The starting design is a nanobody that sits against the helices and neighboring loops of a winged helix-turn-helix DNA-binding protein from Bradyrhizobium.

Target sequence: MAKKPYPKGLGYKENDTSKDAAEEFESRAVVLRARAYSYISRNPGRTADQIAEALGETIVSMRPRVSELRKEGLIVNDGRGVNASGMSAHRWRVATEAERAMRGAA

Starting nanobody: QVQLVESGGGLVRTGGSLRLSCAASGSISRDYVAKWYRQAPGLQREWIATILSGRYAQYASSVEGRFTGSRENEETVYLYLNNLEPEDTAVYYCEVYDFGAERSYWGQGTQVTVSS

This is the structural model for those sequences.
Amino acid sequence: MAKKPYPKGLGYKENDTSKDAAEEFESRAVVLRARAYSYISRNPGRTADQIAEALGETIVSMRPRVSELRKEGLIVNDGRGVNASGMSAHRWRVATEAERAMRGAA
Amino acid sequence: QVQLVESGGGLVRTGGSLRLSCAASGSISRDYVAKWYRQAPGLQREWIATILSGRYAQYASSVEGRFTGSRENEETVYLYLNNLEPEDTAVYYCEVYDFGAERSYWGQGTQVTVSS
Repeated sequence: MAKKPYPKGLGYKENDTSKDAAEEFESRAVVLRARAYSYISRNPGRTADQIAEALGETIVSMRPRVSELRKEGLIVNDGRGVNASGMSAHRWRVATEAERAMRGAA
Repeated sequence: QVQLVESGGGLVRTGGSLRLSCAASGSISRDYVAKWYRQAPGLQREWIATILSGRYAQYASSVEGRFTGSRENEETVYLYLNNLEPEDTAVYYCEVYDFGAERSYWGQGTQVTVSS
């Protein structure tokens, strides 16, 4: 352990603002779900496929993240839209504080 | 099997700060979302924060700008409480939903008391 007064981002007031430990810690699903949530917050009324396109992600990777956000009550249905395929799909918006309160235990 | 333990509460003056932490007693997946709630005496439990990742969190309007949530490592979630006011007095709870296990875990709460 040659000289380990240089722990990776630990020990002192670790000035590693990149949060490299958090990146090594957090799965791709966590990061993508958070990006999707942030996007929906700023752009309500999009379908999962539109969210995927906007974020440069595949629909295969995005659809589960949107489903997960919905299951946790973080987003709710905002009507129906149409994907590029022509198929109908749900549009999403973030839940209001009141809607979150109703789910609080879930 | 997994239990969450909140800590860091206590008695502080108005304008003071505290750091709450929420740690798992066992193994949870890295694929989780954390939430913070509080319950003042005689009131319903109130959602106050959701921490989706190390970079993204959302807050109730009553605490936005004063409270900051953080996922700083895979075992601990934090809530930094700043500019505390007497109405922030409550028991604070964390909840973690583990997407890998498809289960929620809750802590027993930590008391925060803000005096004038």

All structures and binding effects described here are computed predictions, not experimental results. Numbering runs sequentially along each chain and follows no antibody scheme.

The nanobody's CDR2 loop lies across the target helix carrying Ala34 and Tyr37. CDR1 reaches target Phe25, Val30 and Arg33, CDR3 covers target Glu68 and Glu72, and framework Trp47 rests against target Glu97 and Arg100. Each candidate is built from and compared with the baseline, the best design so far.

## Candidate 1: positions 52, 58 and 95

The binder swaps are leucine 52 to methionine, glutamine 58 to arginine and glutamate 95 to phenylalanine. Leu52 touches target Ala34 and Tyr37, Gln58 hydrogen-bonds to target Tyr37 and Arg100, and Glu95 lies near target Glu72.

The candidate ranks far worse and cannot be placed reliably. Arg58 may repel target Arg100, though any of the swaps could contribute.

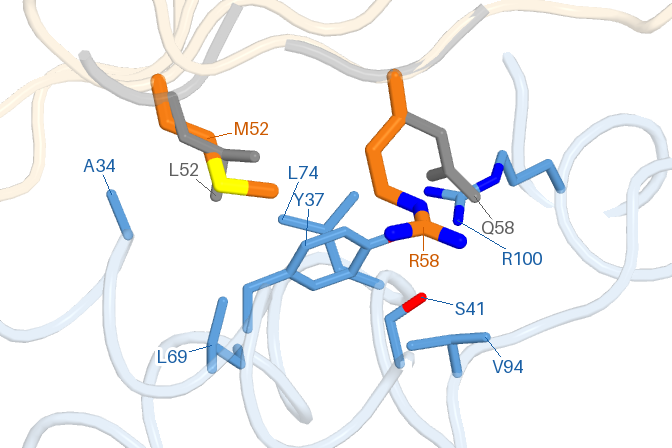
Leucine 52 to methionine and glutamine 58 to arginine, overlaid on the baseline near target Ala34, Tyr37 and Arg100, with old side chains gray, new ones orange and target residues blue. These views use one predicted model apiece and draw its polar contacts as dashes; the discussion ignores those that don't recur across predictions.

## Candidate 2: positions 58, 97 and 99

Glutamine 58 goes to glycine, tyrosine 97 to valine and phenylalanine 99 to threonine. Gln58 meets target Tyr37 and Arg100, both rings lean on target Glu72, and Phe99 also covers target Arg33 and Glu68.

The predicted loss is large, and no dependable pose emerges. The smaller side chains probably give up too much contact surface.

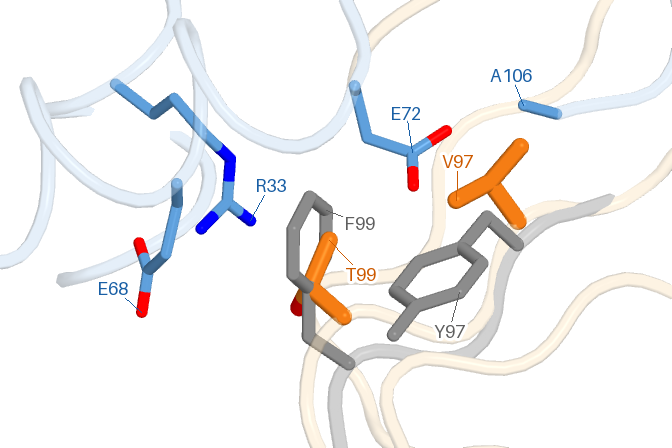
Phenylalanine 99 to threonine and tyrosine 97 to valine, overlaid near target Arg33, Glu68 and Glu72.

## Candidate 3: positions 32 and 53

Tyrosine 32 changes to threonine and serine 53 to asparagine. Both originals only graze the target around Val30.

The ranking is essentially unchanged, so the baseline stays. Asn53 hydrogen-bonds to target Ser38, but the binder shifts and loses contacts with target Phe25 and Glu26, perhaps an even trade.

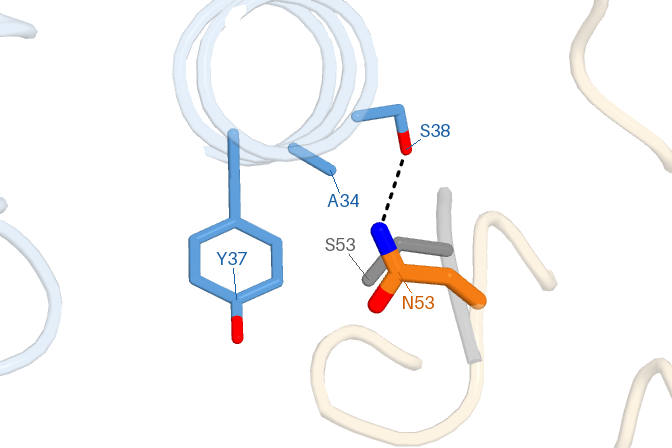
Serine 53 to asparagine beside target Ala34, Tyr37 and Ser38.

## Candidate 4: positions 52 and 55

Leucine 52, against target Ala34 and Tyr37, goes to serine. Arginine 55, salt-bridged to target Glu23, goes to glycine.

Together they are predicted to destabilize the complex greatly, leaving its arrangement uncertain. Removing both a hydrophobic contact and a charge pair is a plausible cause.

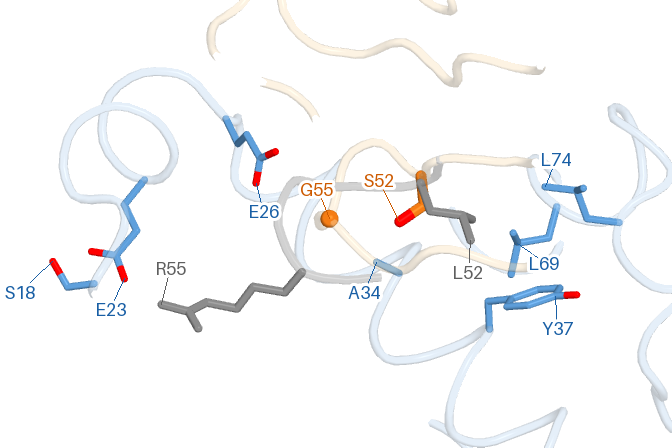
Leucine 52 to serine and arginine 55 to glycine, overlaid near target Glu23, Ala34 and Tyr37.

## Candidate 5: positions 50 and 99

This candidate takes threonine 50 to valine and phenylalanine 99 to leucine. Thr50 touches target Leu74, while Phe99 spans target Arg33, Glu68 and Glu72.

It ranks far worse, without a trustworthy pose. Leucine may be a poor substitute for a flat ring, although the lost Thr50 hydroxyl could also matter.

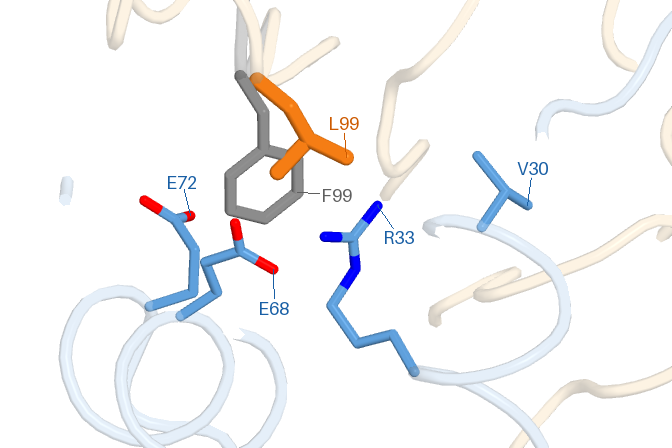
Phenylalanine 99 to leucine, overlaid near target Arg33, Glu68 and Glu72.

## Candidate 6: positions 32, 56 and 95

The swaps are tyrosine 32 to valine, tyrosine 56 to tryptophan and glutamate 95 to phenylalanine. Tyr32 skims the target, Tyr56 lies along target Ala34, Arg35 and Ser38, and Glu95 neighbors target Glu72.

A large predicted loss follows. With no reliable structure, crowding by the larger tryptophan is only one possible cause.

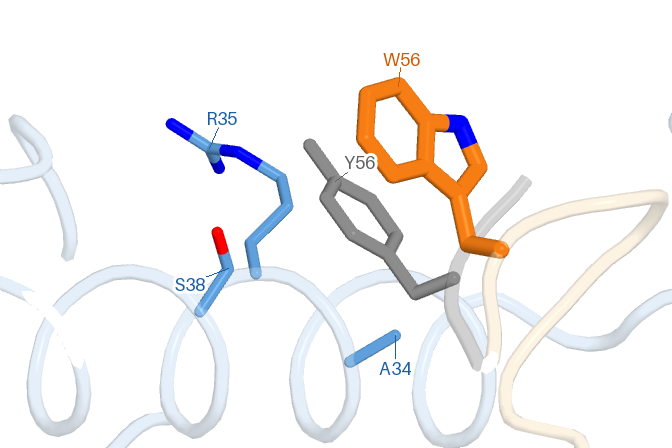
Tyrosine 56 to tryptophan, overlaid near target Ala34, Arg35 and Ser38.

## Candidate 7: positions 53 and 104

Serine 53 and serine 104 each change to threonine. The former brushes target Glu26, Val30 and Ala34, and the latter has no consistent partner.

The pair ranks worse, and its placement is doubtful. Threonine's branch might constrain CDR2, but the contacts offer no explanation.

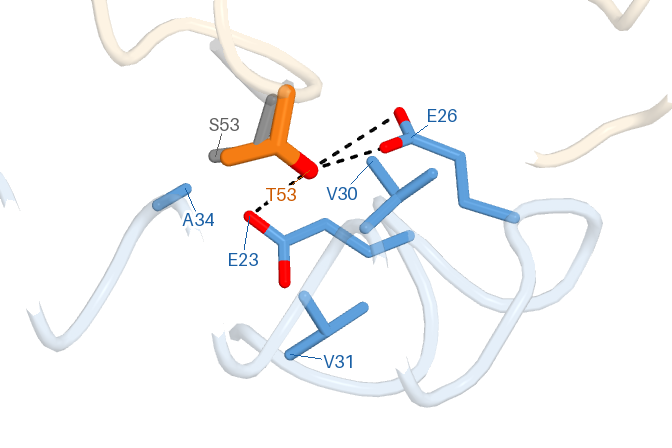
Serine 53 to threonine near target Glu26, Val30 and Ala34.

## Candidate 8: positions 31, 55 and 99

Aspartate 31 goes to proline, arginine 55 to lysine and phenylalanine 99 to arginine. Asp31 and Arg55 form salt bridges with target Arg33 and Glu23 respectively, and Phe99 also touches that Arg33.

The combination is predicted to destabilize the complex severely, with no settled pose. Removing an acid and adding a positive charge near target Arg33 probably makes a poor electrostatic match.

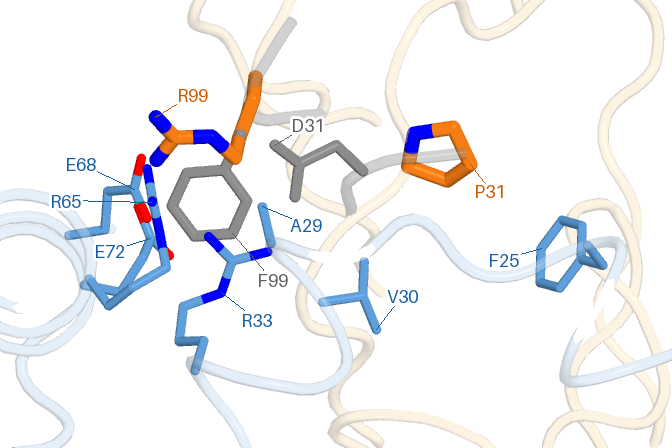
Phenylalanine 99 to arginine and aspartate 31 to proline, overlaid near target Val30, Arg33 and Glu68.

## Candidate 9: position 58

The only swap is glutamine 58 to aspartate. Gln58 rests on target Tyr37 and hydrogen-bonds to it and to target Arg100.

This ranks far better and becomes the baseline. Asp58 keeps the contacts with target Tyr37 and forms a salt bridge with target Arg100. Giving that arginine a charged partner in place of a neutral amide likely explains the gain.

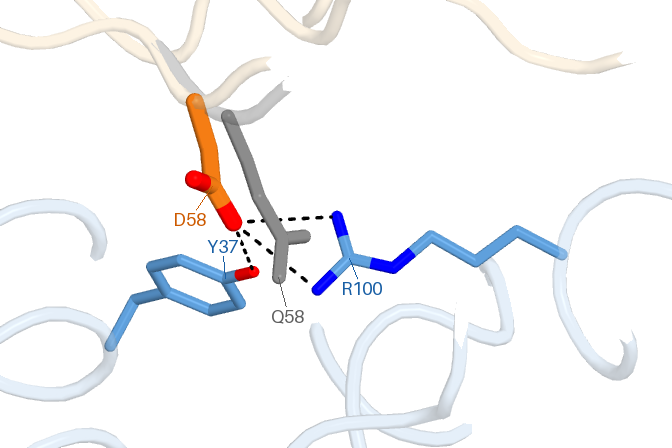
Glutamine 58 to aspartate with target Tyr37 and Arg100.

## Candidate 10: positions 33 and 54

Valine 33 changes to alanine and glycine 54 to arginine. Val33 lightly touches target Glu72 and Leu74, and the Gly54 backbone hydrogen-bonds to target Glu26.

The swaps are predicted to stabilize the complex, and both carry forward. Arg54 keeps the backbone bond and lays its side chain against target Glu26. The binder shifts, bringing Leu52 onto target Leu74 and Lys35 against target Glu72. The added packing may help, but neither swap can be credited alone.

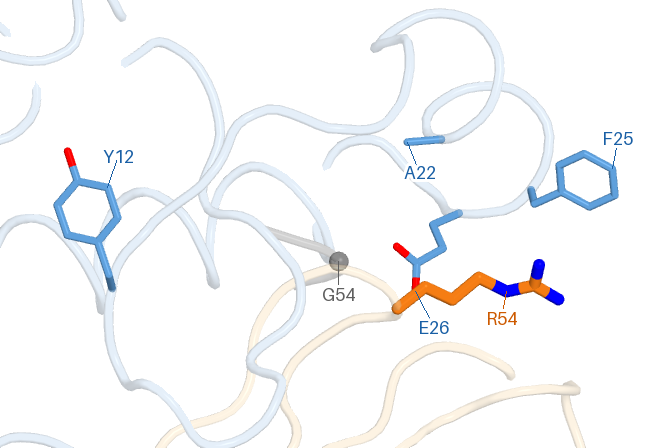
Glycine 54 to arginine near target Phe25 and Glu26.

## Candidate 11: positions 31 and 52

Aspartate 31, paired with target Arg33, goes to asparagine. Leucine 52, now among target Ala34, Tyr37 and Leu74, goes to phenylalanine.

The result is a predicted loss. In a shifted pose, Asn31 touches target Val30 but lacks the salt bridge, and Phe52 loses target Ala34. Either the missing charge or the ring's fit could be responsible.

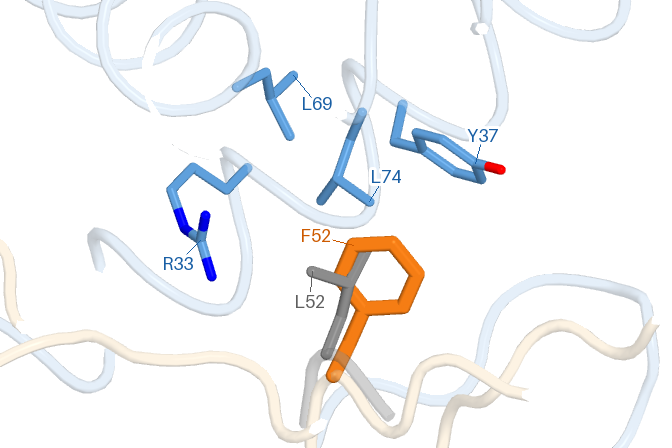
Leucine 52 to phenylalanine near target Tyr37 and Leu74.

## Candidate 12: positions 55 and 58

Here arginine 55 changes to asparagine and aspartate 58 to lysine. Arg55 now only skims target Pro5 and Tyr6, whereas Asp58 engages target Tyr37 and Arg100.

The candidate ranks far worse and has no credible placement. Reversing the charge beside target Arg100 is the likelier cause, though it is not tested separately.

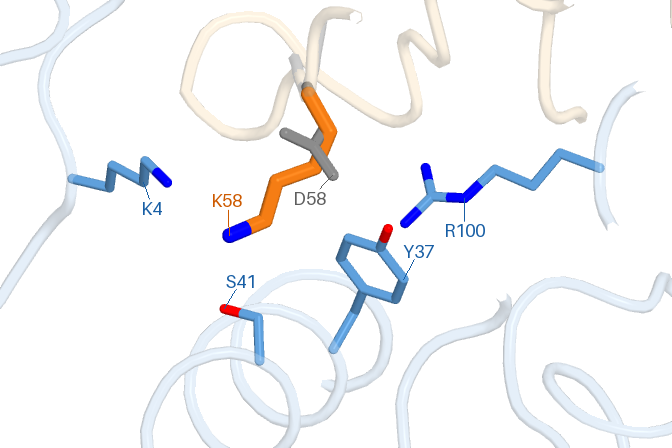
Aspartate 58 to lysine, overlaid near target Tyr37 and Arg100.

## Candidate 13: position 52

Leucine 52, in contact with target Ala34, Tyr37 and Leu74, changes to valine.

This swap is predicted to destabilize the complex. Val52 only grazes target Val30 and Leu74, and binder Lys35 loses its salt bridge to target Glu72. Valine is hydrophobic too, but seems too short to fill this patch.

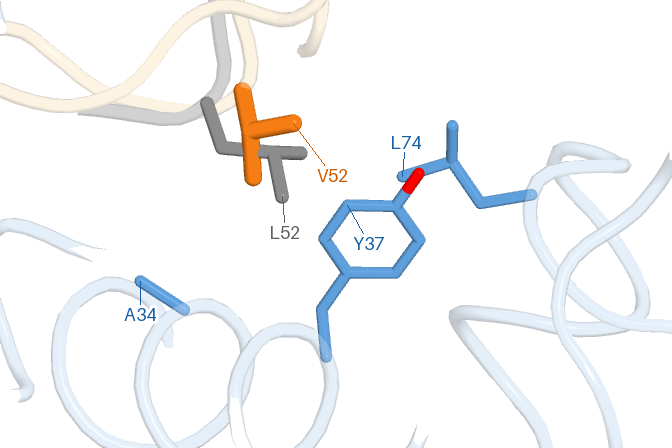
Leucine 52 to valine with target Ala34, Tyr37 and Leu74.

## Candidate 14: positions 53, 54 and 99

Serine 53 goes to glycine, arginine 54 to lysine and phenylalanine 99 to tyrosine. Ser53 makes glancing contacts, Arg54 holds target Glu26, and Phe99 covers target Arg33, Glu68 and Glu72.

A predicted gain makes this the new baseline. Tyr99 preserves the ring's contacts and adds a hydrogen bond to target Glu72, while Lys54 behaves much like arginine. Binder Tyr97 gains target Lys71, although Tyr56 loses target Tyr37 and Ser38. The new hydroxyl plausibly helps, but its share cannot be separated.

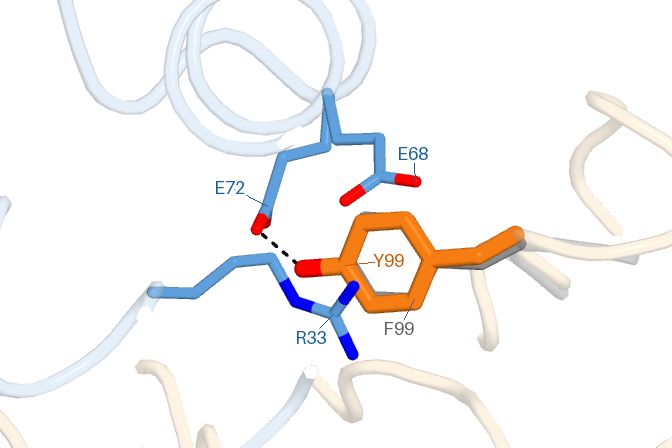
Phenylalanine 99 to tyrosine with target Arg33, Glu68 and Glu72.

## Candidate 15: positions 53, 56 and 58

The swaps are glycine 53 to tryptophan, tyrosine 56 to leucine and aspartate 58 to glutamate. Gly53 brushes target Glu26 and Val30, Tyr56 rests on target Ala34, and Asp58 engages target Tyr37 and Arg100.

This set ranks far worse. Glu58 retains the acid's contacts and Trp53 reaches target Val30, but Leu56 scarcely meets the target. The binder moves, separating Lys54 from target Glu26 and Leu52 from target Leu74. Keeping the salt bridge apparently cannot offset a displaced CDR2.

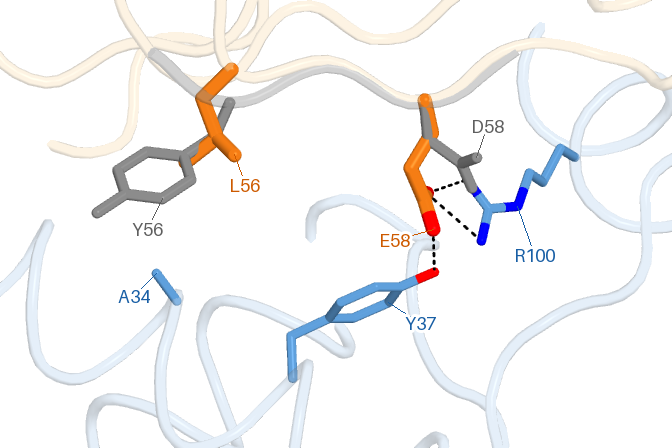
Tyrosine 56 to leucine and aspartate 58 to glutamate near target Ala34, Tyr37 and Arg100.

## Candidate 16: positions 31, 58 and 97

Aspartate 31 changes to serine, aspartate 58 to leucine and tyrosine 97 to phenylalanine. The acids pair with target Arg33 and Arg100 respectively, and Tyr97 lies against target Lys71 and Glu72.

The predicted loss is large. In the altered pose, Ser31 and Phe97 have no lasting contacts, while Leu58 touches target Leu10, Tyr37 and Leu74. That hydrophobic contact probably cannot replace the lost salt bridges.

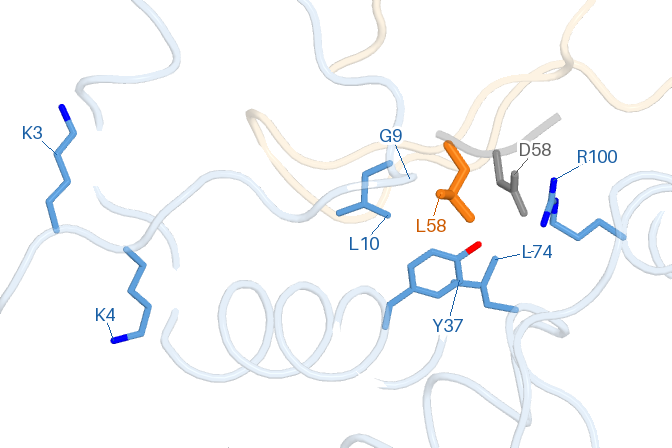
Aspartate 58 to leucine near target Leu10, Tyr37, Leu74 and Arg100.

## Candidate 17: position 56

Tyrosine 56, resting on target Ala34, goes to valine.

On its own, this is predicted to destabilize the complex greatly. Val56 still touches target Ala34, but the pose shifts and binder Ala24, Ile28 and Tyr32 meet target Leu10. The local contact does not explain the loss, though the ring may help set the binder's orientation.

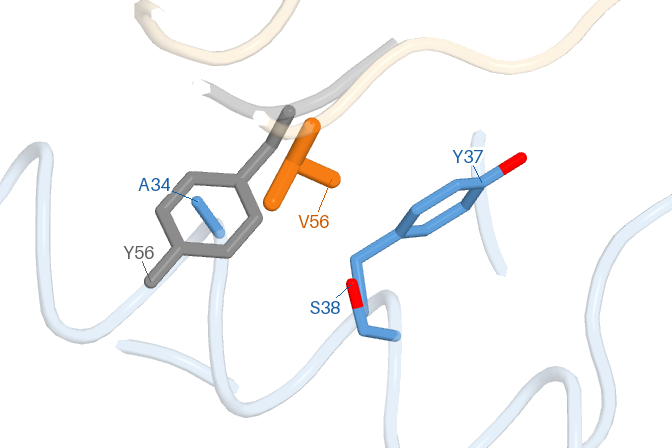
Tyrosine 56 to valine beside target Ala34, Tyr37 and Ser38.

## Candidate 18: positions 97 and 99

Tyrosine 97 goes to phenylalanine and tyrosine 99 to threonine. Tyr97 touches target Lys71 and Glu72, while Tyr99 covers target Arg33, Glu68 and Glu72 and hydrogen-bonds to the last.

The pair ranks far worse. Phe97 keeps its contacts, but Thr99 reaches only target Glu68. As the binder shifts, its Asp31 and Lys35 lose their salt bridges, suggesting that the ring at 99 supports neighboring interactions.

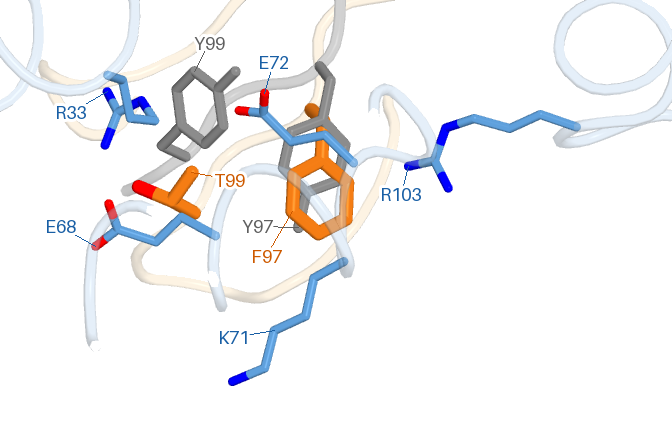
Tyrosine 99 to threonine and tyrosine 97 to phenylalanine near target Arg33, Glu68, Lys71 and Glu72.

## Candidate 19: position 102

Glutamate 102, salt-bridged to target Lys71, changes to glutamine.

The candidate ranks about level with the baseline and is not kept. Gln102 hydrogen-bonds to the same lysine, so a neutral polar partner appears sufficient here.

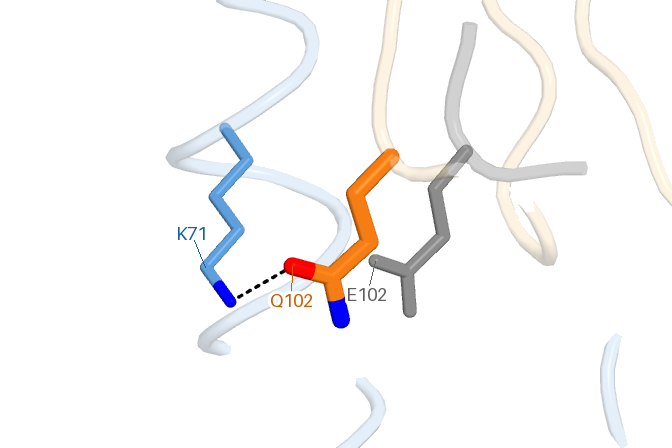
Glutamate 102 to glutamine with target Lys71.

## The resulting design

The best design is candidate 14, which ranks far better than the start. It carries valine 33 to alanine, serine 53 to glycine, glycine 54 to lysine, glutamine 58 to aspartate and phenylalanine 99 to tyrosine, and its interface is predicted with confidence.

Final nanobody: QVQLVESGGGLVRTGGSLRLSCAASGSISRDYAAKWYRQAPGLQREWIATILGKRYADYASSVEGRFTGSRENEETVYLYLNNLEPEDTAVYYCEVYDYGAERSYWGQGTQVTVSS

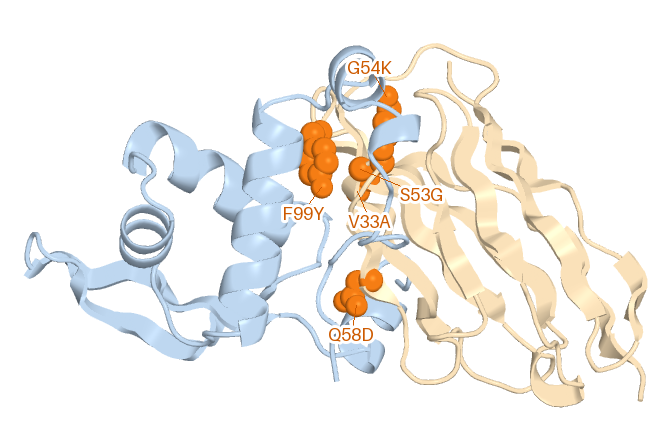
The whole final complex, with the target pale blue, the binder pale orange and side chains that differ from the start as orange spheres.

## What this target wants from a binder

The predictions most clearly favor aspartate at binder position 58, facing target Tyr37 and Arg100. Nearby, they favor leucine at 52 to fill the patch formed by target Ala34, Tyr37 and Leu74, and tyrosine at 56 against target Ala34. Valine alone at either position brings a predicted loss.

Evidence from combined swaps is less direct. It favors an aromatic ring at binder position 99, with tyrosine able to hydrogen-bond to target Glu72, and an acid at 31 opposite target Arg33. Small residues at 33 and 53 and a long basic side chain at 54, against target Glu26, accompany predicted gains. Binder Lys35, Trp47, Glu95 and Tyr97 also support the modelled interface but are never varied alone, while position 102 accepts either glutamate or glutamine.

The predictions argue against placing positive charge near target Arg33 or Arg100, removing the acids that face them, or trading the binder's rings at 56 and 99 for smaller side chains. They favor added contacts that leave these anchors in place.